Engineer: Which surface of the target does this antibody cover?

Analyst: Mostly one face of a helix, plus nearby loops and a short stretch of strand, on a bacterial HicB-like antitoxin domain protein. The structures, and every verdict on whether an edit strengthens or weakens binding, are computed rather than measured.

Engineer: The target sequence is: MGKTRAYKVIFEPAEEGGYTVYVPSLPGCISEGDTYEEALANVKEAIKGWIEVSEQFGDEIPQSDVIVDVVEISLSDEQTA

The starting Fv is: VH: QVQLVESGGGVVQPGRSLRLSCAASGFTFSNNHMHWIRQSPGKGLEWVAIILFGGGKKYYADSVKGRFTISRDNSKNTLYLQMNSLRAEDTAVYYCAKLKPYFRGSSKAMDVWGQGTTVTVSS VL: DIQMTQSPSTLSTSVGDRVTITCRASQSVDDKLAWYQQKPGKAPKLLIYKASSLESGVPSRFSGSGSGTEFTLTISSLQPDDFATYYCQQEAKGYTFGQGTKLEIK

The two are predicted to dock like this:
Amino acid sequence: MGKTRAYKVIFEPAEEGGYTVYVPSLPGCISEGDTYEEALANVKEAIKGWIEVSEQFGDEIPQSDVIVDVVEISLSDEQTA
Amino acid sequence: QVQLVESGGGVVQPGRSLRLSCAASGFTFSNNHMHWIRQSPGKGLEWVAIILFGGGKKYYADSVKGRFTISRDNSKNTLYLQMNSLRAEDTAVYYCAKLKPYFRGSSKAMDVWGQGTTVTVSS
Amino acid sequence: DIQMTQSPSTLSTSVGDRVTITCRASQSVDDKLAWYQQKPGKAPKLLIYKASSLESGVPSRFSGSGSGTEFTLTISSLQPDDFATYYCQQEAKGYTFGQGTKLEIK
Repeated sequence: MGKTRAYKVIFEPAEEGGYTVYVPSLPGCISEGDTYEEALANVKEAIKGWIEVSEQFGDEIPQSDVIVDVVEISLSDEQTA
Repeated sequence: QVQLVESGGGVVQPGRSLRLSCAASGFTFSNNHMHWIRQSPGKGLEWVAIILFGGGKKYYADSVKGRFTISRDNSKNTLYLQMNSLRAEDTAVYYCAKLKPYFRGSSKAMDVWGQGTTVTVSS
Repeated sequence: DIQMTQSPSTLSTSVGDRVTITCRASQSVDDKLAWYQQKPGKAPKLLIYKASSLESGVPSRFSGSGSGTEFTLTISSLQPDDFATYYCQQEAKGYTFGQGTKLEIK
């Protein structure tokens, strides 16, 4: 039975369509796909590859402990561009 | 055609610096971890460094830590090795290599190597 | 650091012979072992990965076996193109290569 780990990921829509996905807790762990489902599958494989090398060299594997929140601010009508 | 081409080797005096480049083509460079390996008559094949596909982690052999820096520019499909404070024992043919594509159950074996570039450190 | 020791260092043999090269690790590497072939003036070429899996395009006369600390590369019937130096490499903890086995014409 394998261990399940969870990582928060950020999907960014690409200009040509599809998505770029990155993993905040894993520096440089990025992937992409033409659809959400493809990008999700690809980032899972990227995470596994990232972790596998860290384990190979005996590094501690970062945990996904980032917090995502929404902050509301007020801007004056004169703040444009 | 997957291809890796190293450049930047030469003859230098101890204490000097060199920068090696590895131009990649025929595969999605940004999806691959990249390595430098060197080979000398005295030490045979010796792994030097790895950089992960996104550039976020790097690891070095103890013999080069603090002197060598691996880096990559994914927009140019190019891998680099900055070699500072060179010593006679750094004399070798330097290869860049990629791992087999990462998929579940994939090996970390180095399936494509460049032809190598020669670095000679002598006084 | 995991040391990899190959034996023999040099092997003199003839076309058609069955060749066996051994690689021993100083501690267990499970199945995380690769074999490479290198000819003079050329980069190493991957033959076997994960101890026993044959790389695409490699002739079936090559085979690998073993796990843990003892590994074997076998060439079932040696061909003229097979005279080269062979290296094992572990990928369990970092990367370490064996010192090589040179296969020469008898």

Numbering is sequential along each chain. Antibody residues are marked heavy or light, and unmarked ones are the target's. What happens with heavy Y59→G/F103→E and light Y95→M?

Analyst: Heavy Y59 lies against target V53, F57 and D59, hydrogen-bonding to the last, and heavy F103 grazes E45. Light Y95 hydrogen-bonds to Q56 and contacts F57. Computed binding goes down sharply, leaving no reliable pose. Losing both tyrosines around F57 is a plausible cause.

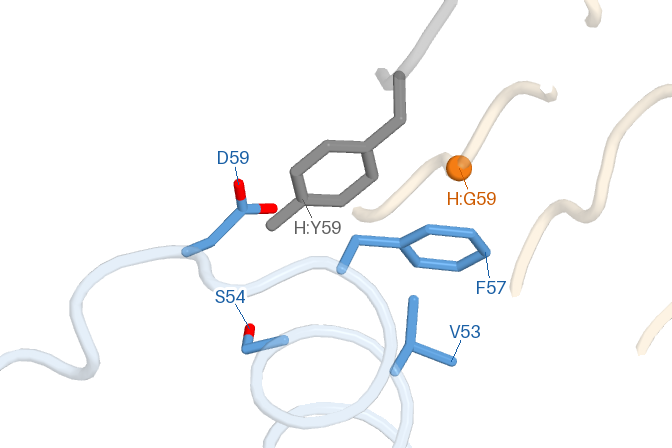
Heavy Y59→G is shown with the old side chain gray, the new residue orange, and target V53, F57 and D59 blue. These views use one predicted model apiece and draw its polar contacts as dashes; the discussion ignores those that don't recur across predictions.

Engineer: And heavy K57→N with light A92→D/K93→R?

Analyst: Heavy K57 rests on target W50 and forms a salt bridge with D59, while both light residues brush Q56. The round is predicted to be harmful. The pose is uncertain, but neutral asparagine cannot keep the salt bridge, which may contribute.

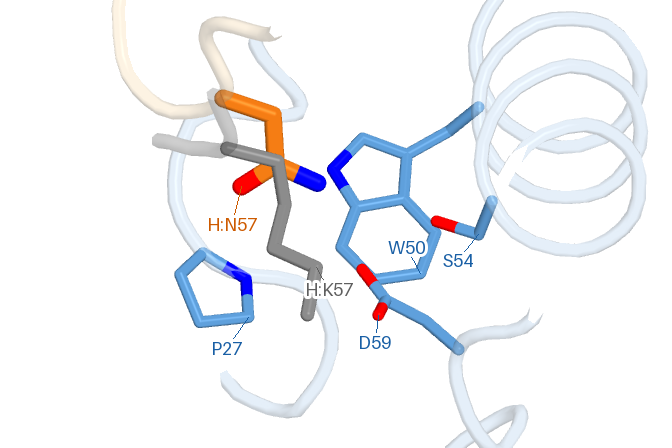
Heavy K57→N appears with target W50 and D59.

Engineer: What about heavy L52→A/K57→R/K108→N?

Analyst: Heavy L52 sits against target W50 and V53, heavy K57 pairs with D59, and heavy K108 contacts E52 and Q56. Computed binding goes down, with no dependable pose. Arginine keeps the charge, so lost leucine packing is one suspect, though no edit is isolated.

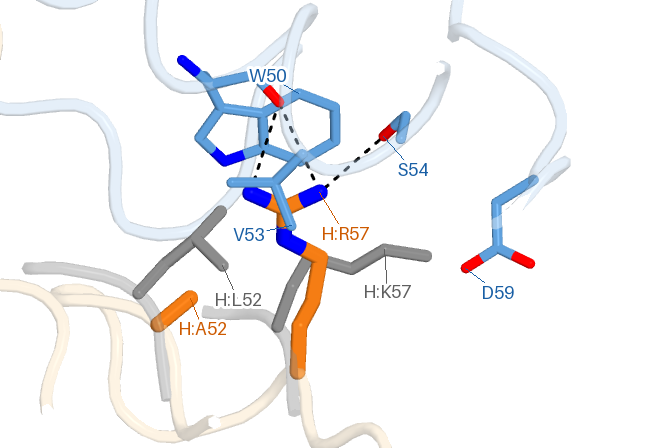
Heavy L52→A/K57→R is drawn with target W50, V53 and D59.

Engineer: How does heavy F53→A/G54→S with light G94→S fare?

Analyst: Heavy F53 covers target C29 and A46, heavy G54 skims G28, and light G94 hydrogen-bonds to Q56 through its backbone. This combination is predicted to be harmful. Its new contacts are uncertain, but alanine probably leaves a nonpolar patch uncovered.

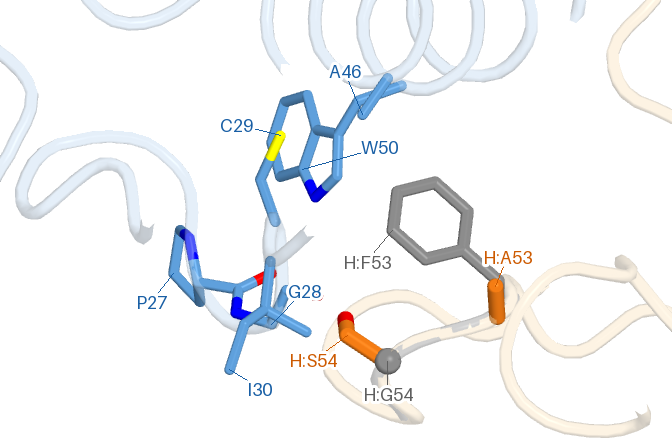
Heavy F53→A/G54→S is laid onto the earlier pose, near target G28, C29 and A46.

Engineer: What about heavy L52→E/K57→F with light G94→D?

Analyst: Both heavy residues touch target W50, the lysine also pairs with D59, and light G94 holds Q56. Computed binding goes down steeply, and no clear pose emerges. Placing a carboxylate against W50 and V53 while removing a salt bridge is likely costly.

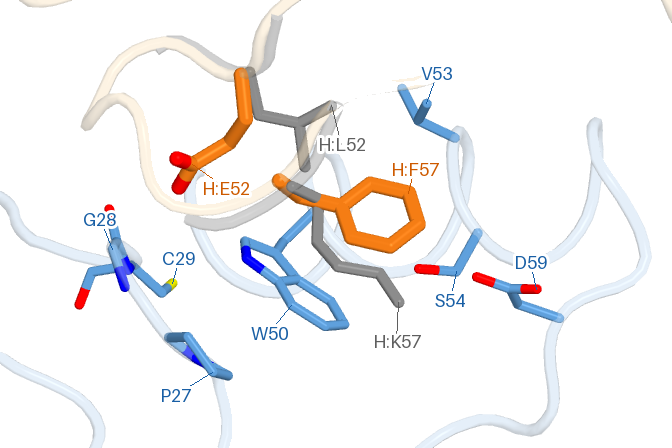
Heavy L52→E/K57→F is overlaid on the earlier pose, beside target W50, V53 and D59.

Engineer: And heavy I50→S with light A92→G/K93→T?

Analyst: Heavy I50 nestles against target V53 and F57, whereas the light pair only grazes Q56. The edits are predicted to be very harmful. There is no trustworthy pose, but small, polar serine seems a poor partner for two hydrophobic side chains.

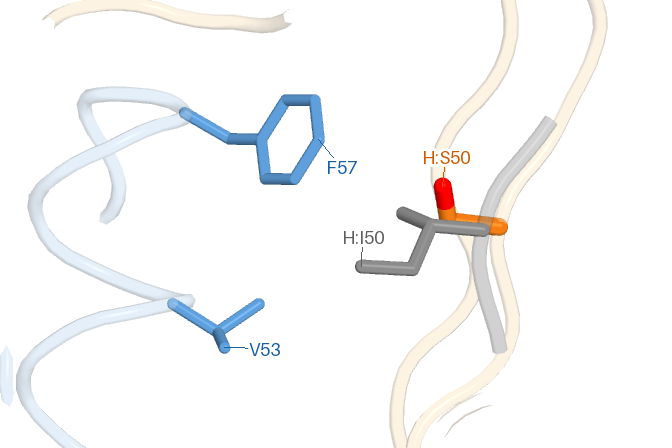
Heavy I50→S appears with target V53 and F57.

Engineer: What does heavy P101→S/Y102→T/F103→Y do in CDR-H3?

Analyst: Heavy P101 has no lasting contact, heavy Y102 lies on target E45 and G49, and heavy F103 brushes E45. Computed binding goes up, so this replaces the starting design as the baseline. Heavy Y103 now settles against E45, heavy S101 and T102 make no steady contact, and heavy R104 loses its backbone hydrogen bond to E45. The loop may sit better, but the contacts alone don't explain the gain.

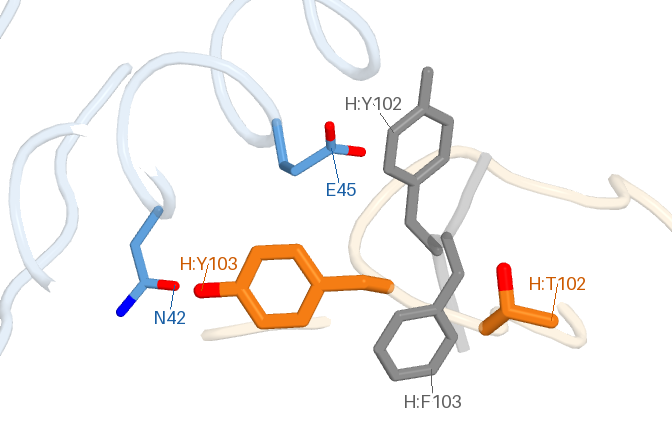
Heavy Y102→T/F103→Y is shown near target N42 and E45, with the old binder laid onto the new pose.

Engineer: From there, what about heavy L52→M/G54→F/G56→N?

Analyst: Heavy L52 contacts target W50 and V53. Both glycines skim G28, and heavy G56 also skims P27. Computed binding goes far down. Heavy F54 reaches I30 and S31, and heavy N56 grazes G28, but heavy M52 loses V53 and heavy F53 loses C29 and W50. The added bulk may dislodge CDR-H2.

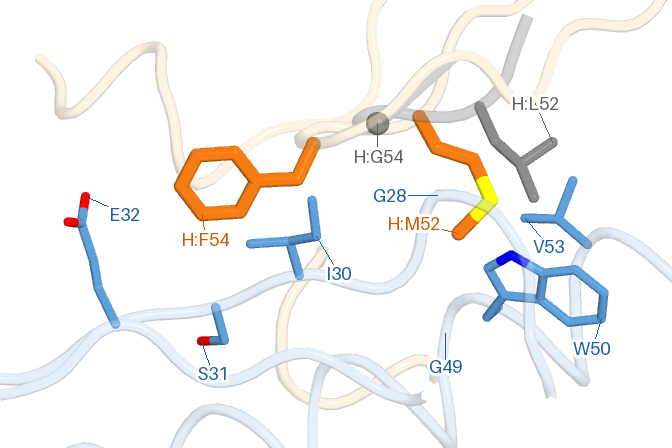
Heavy L52→M/G54→F is drawn with target I30, S31, W50 and V53.

Engineer: And heavy R104→N with light E91→Y/K93→R?

Analyst: Heavy R104 now lacks a steady partner, light E91 bonds to target Q56 through its backbone, and light K93 brushes Q56. The round is predicted to be helpful and becomes the baseline. The light contacts persist, and heavy N104 grazes E45, G49 and E52. Heavy Y103 gains A46, and heavy S106 gains two hydrogen bonds to E52, plausibly outweighing heavy K108's lost contact there.

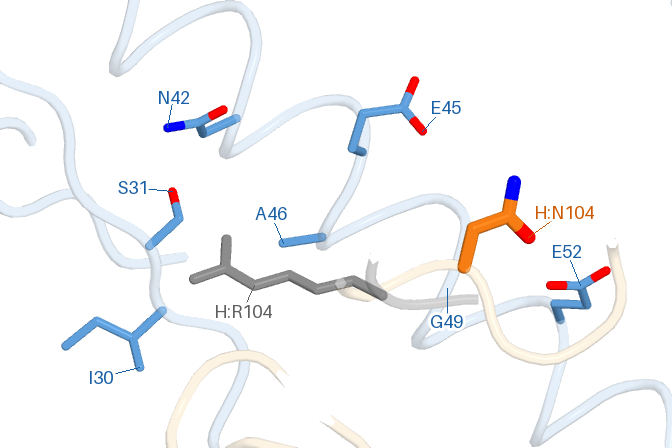
Heavy R104→N appears with target E45, G49 and E52.

Engineer: How about heavy T102→Y/K108→L/A109→D?

Analyst: None of these steadily touches the target. Computed binding goes down. The replacements make no stable contacts either, but heavy Y103 loses A46, and heavy S106 loses packing and a hydrogen bond with E52, suggesting an indirect change in loop shape.

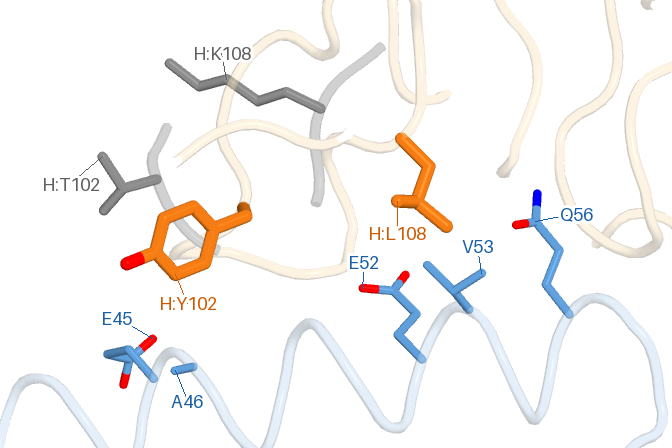
Heavy T102→Y/K108→L is shown with target E45, A46, E52 and Q56.

Engineer: What happens with heavy T102→Y/N104→S and light Y91→L?

Analyst: Heavy T102 has no steady contact, heavy N104 skims target E45, G49 and E52, and light Y91's backbone bonds to Q56. Computed binding goes up, and these edits join the baseline. Light L91 keeps that bond, heavy S104 brushes E52, heavy Y102 finds no lasting partner, and heavy S106 loses its packing against E52. None of that explains the gain. Since heavy T102→Y features in both a loss and a gain, its own effect is unclear.

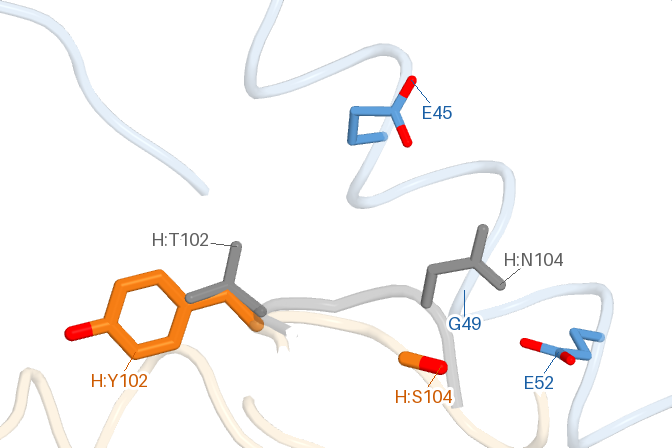
Heavy T102→Y/N104→S is drawn with target E45, G49 and E52.

Engineer: And heavy Y59→V with light L91→T/Y95→Q?

Analyst: Heavy Y59 spans target V53, F57 and D59. Both light residues hydrogen-bond to Q56, and light Y95 also lies against F57. The set is predicted to be strongly harmful. Heavy V59 keeps only F57, light Q95 merely grazes its partners, and light T91 retains the backbone bond. Heavy K57 gains S54, but heavy F53 loses W50 and heavy S106 loses a bond to E52. Again, the tyrosines' combination of ring and hydroxyl looks hard to replace.

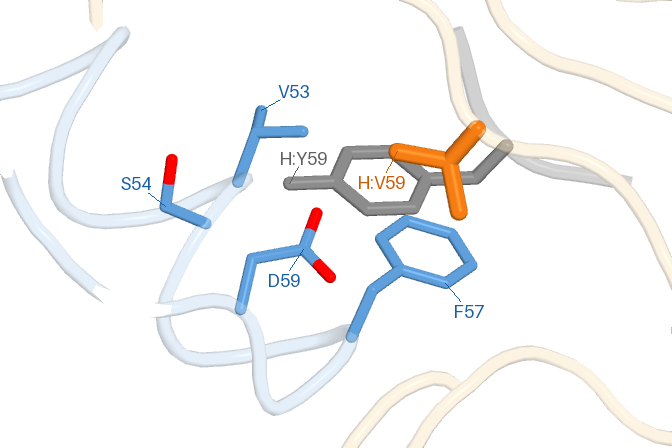
Heavy Y59→V appears with target V53, F57 and D59.

Engineer: What about heavy Y103→W with light A92→G/G94→A?

Analyst: Heavy Y103 covers target E45 and A46, light A92 brushes Q56, and light G94's backbone bonds to it. Computed binding goes down. Heavy W103 adds N42, light G92 still brushes Q56, and light A94 bonds to Q56's backbone and touches F57. However, heavy G105 and S106 each lose a hydrogen bond to E52, which may cost more than the extra packing returns.

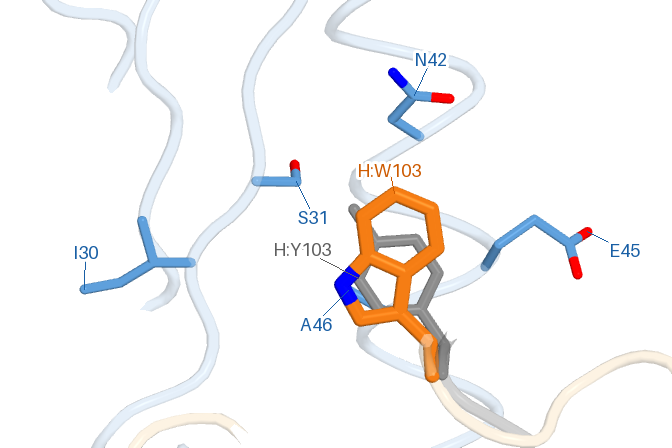
Heavy Y103→W is shown with target N42, E45 and A46.

Engineer: How does heavy I50→L/F53→W/Y103→A fare?

Analyst: Heavy I50 meets target V53 and F57, heavy F53 covers C29, A46 and W50, and heavy Y103 rests on E45 and A46. The round is predicted to be very harmful, with no reliable pose. Reshaping two hydrophobic contacts while removing a ring probably spoils the fit.

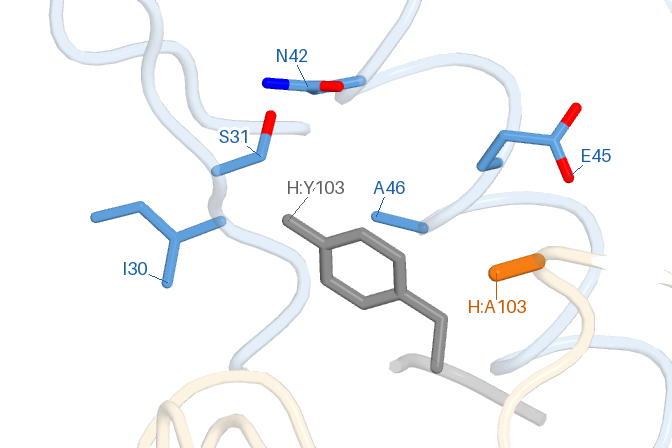
Heavy Y103→A is laid onto the earlier pose, near target E45 and A46.

Engineer: And heavy L52→F/Y103→H/G105→F?

Analyst: Heavy L52 touches target W50 and V53, heavy Y103 touches E45 and A46, and heavy G105's backbone bonds to E52. Computed binding goes down sharply. The pose is unresolved, so crowding by the two phenylalanines is only a guess.

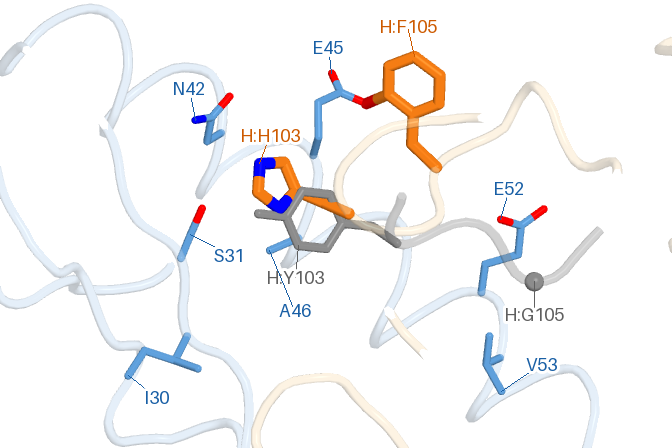
Heavy Y103→H/G105→F is drawn with target E45, A46 and E52.

Engineer: Which design comes out best overall?

Analyst: The one carrying heavy P101→S/F103→Y/R104→S and light E91→L/K93→R, with heavy Y102 restored. Its computed binding is far above the start's. Its sequence is: VH: QVQLVESGGGVVQPGRSLRLSCAASGFTFSNNHMHWIRQSPGKGLEWVAIILFGGGKKYYADSVKGRFTISRDNSKNTLYLQMNSLRAEDTAVYYCAKLKSYYSGSSKAMDVWGQGTTVTVSS VL: DIQMTQSPSTLSTSVGDRVTITCRASQSVDDKLAWYQQKPGKAPKLLIYKASSLESGVPSRFSGSGSGTEFTLTISSLQPDDFATYYCQQLARGYTFGQGTKLEIK

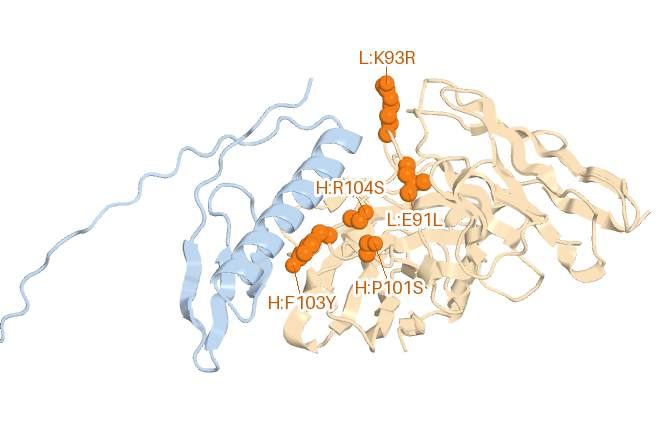
The whole final complex shows the target pale blue, the binder pale orange, and side chains that differ from the start as orange spheres.

Engineer: So what does this target want from a binder?

Analyst: Edits came in groups, so individual roles are inferred. The predictions favor aliphatic heavy I50 and L52 and aromatic heavy F53 over the nonpolar surface around target A46, W50, V53 and F57. They favor tyrosines at heavy 59 and light 95, which both pack and hydrogen-bond, and lysine at heavy 57 opposite D59. In CDR-H3, they prefer heavy Y103 against E45 and A46, with small heavy G105 and S106 bonding to E52. Light 91 and 94 hold Q56 through their backbones, and light 91 keeps that bond with varied side chains.

They argue against shrinking the hydrophobic contacts or making them polar, and against adding bulk that gains new contacts at the expense of existing ones.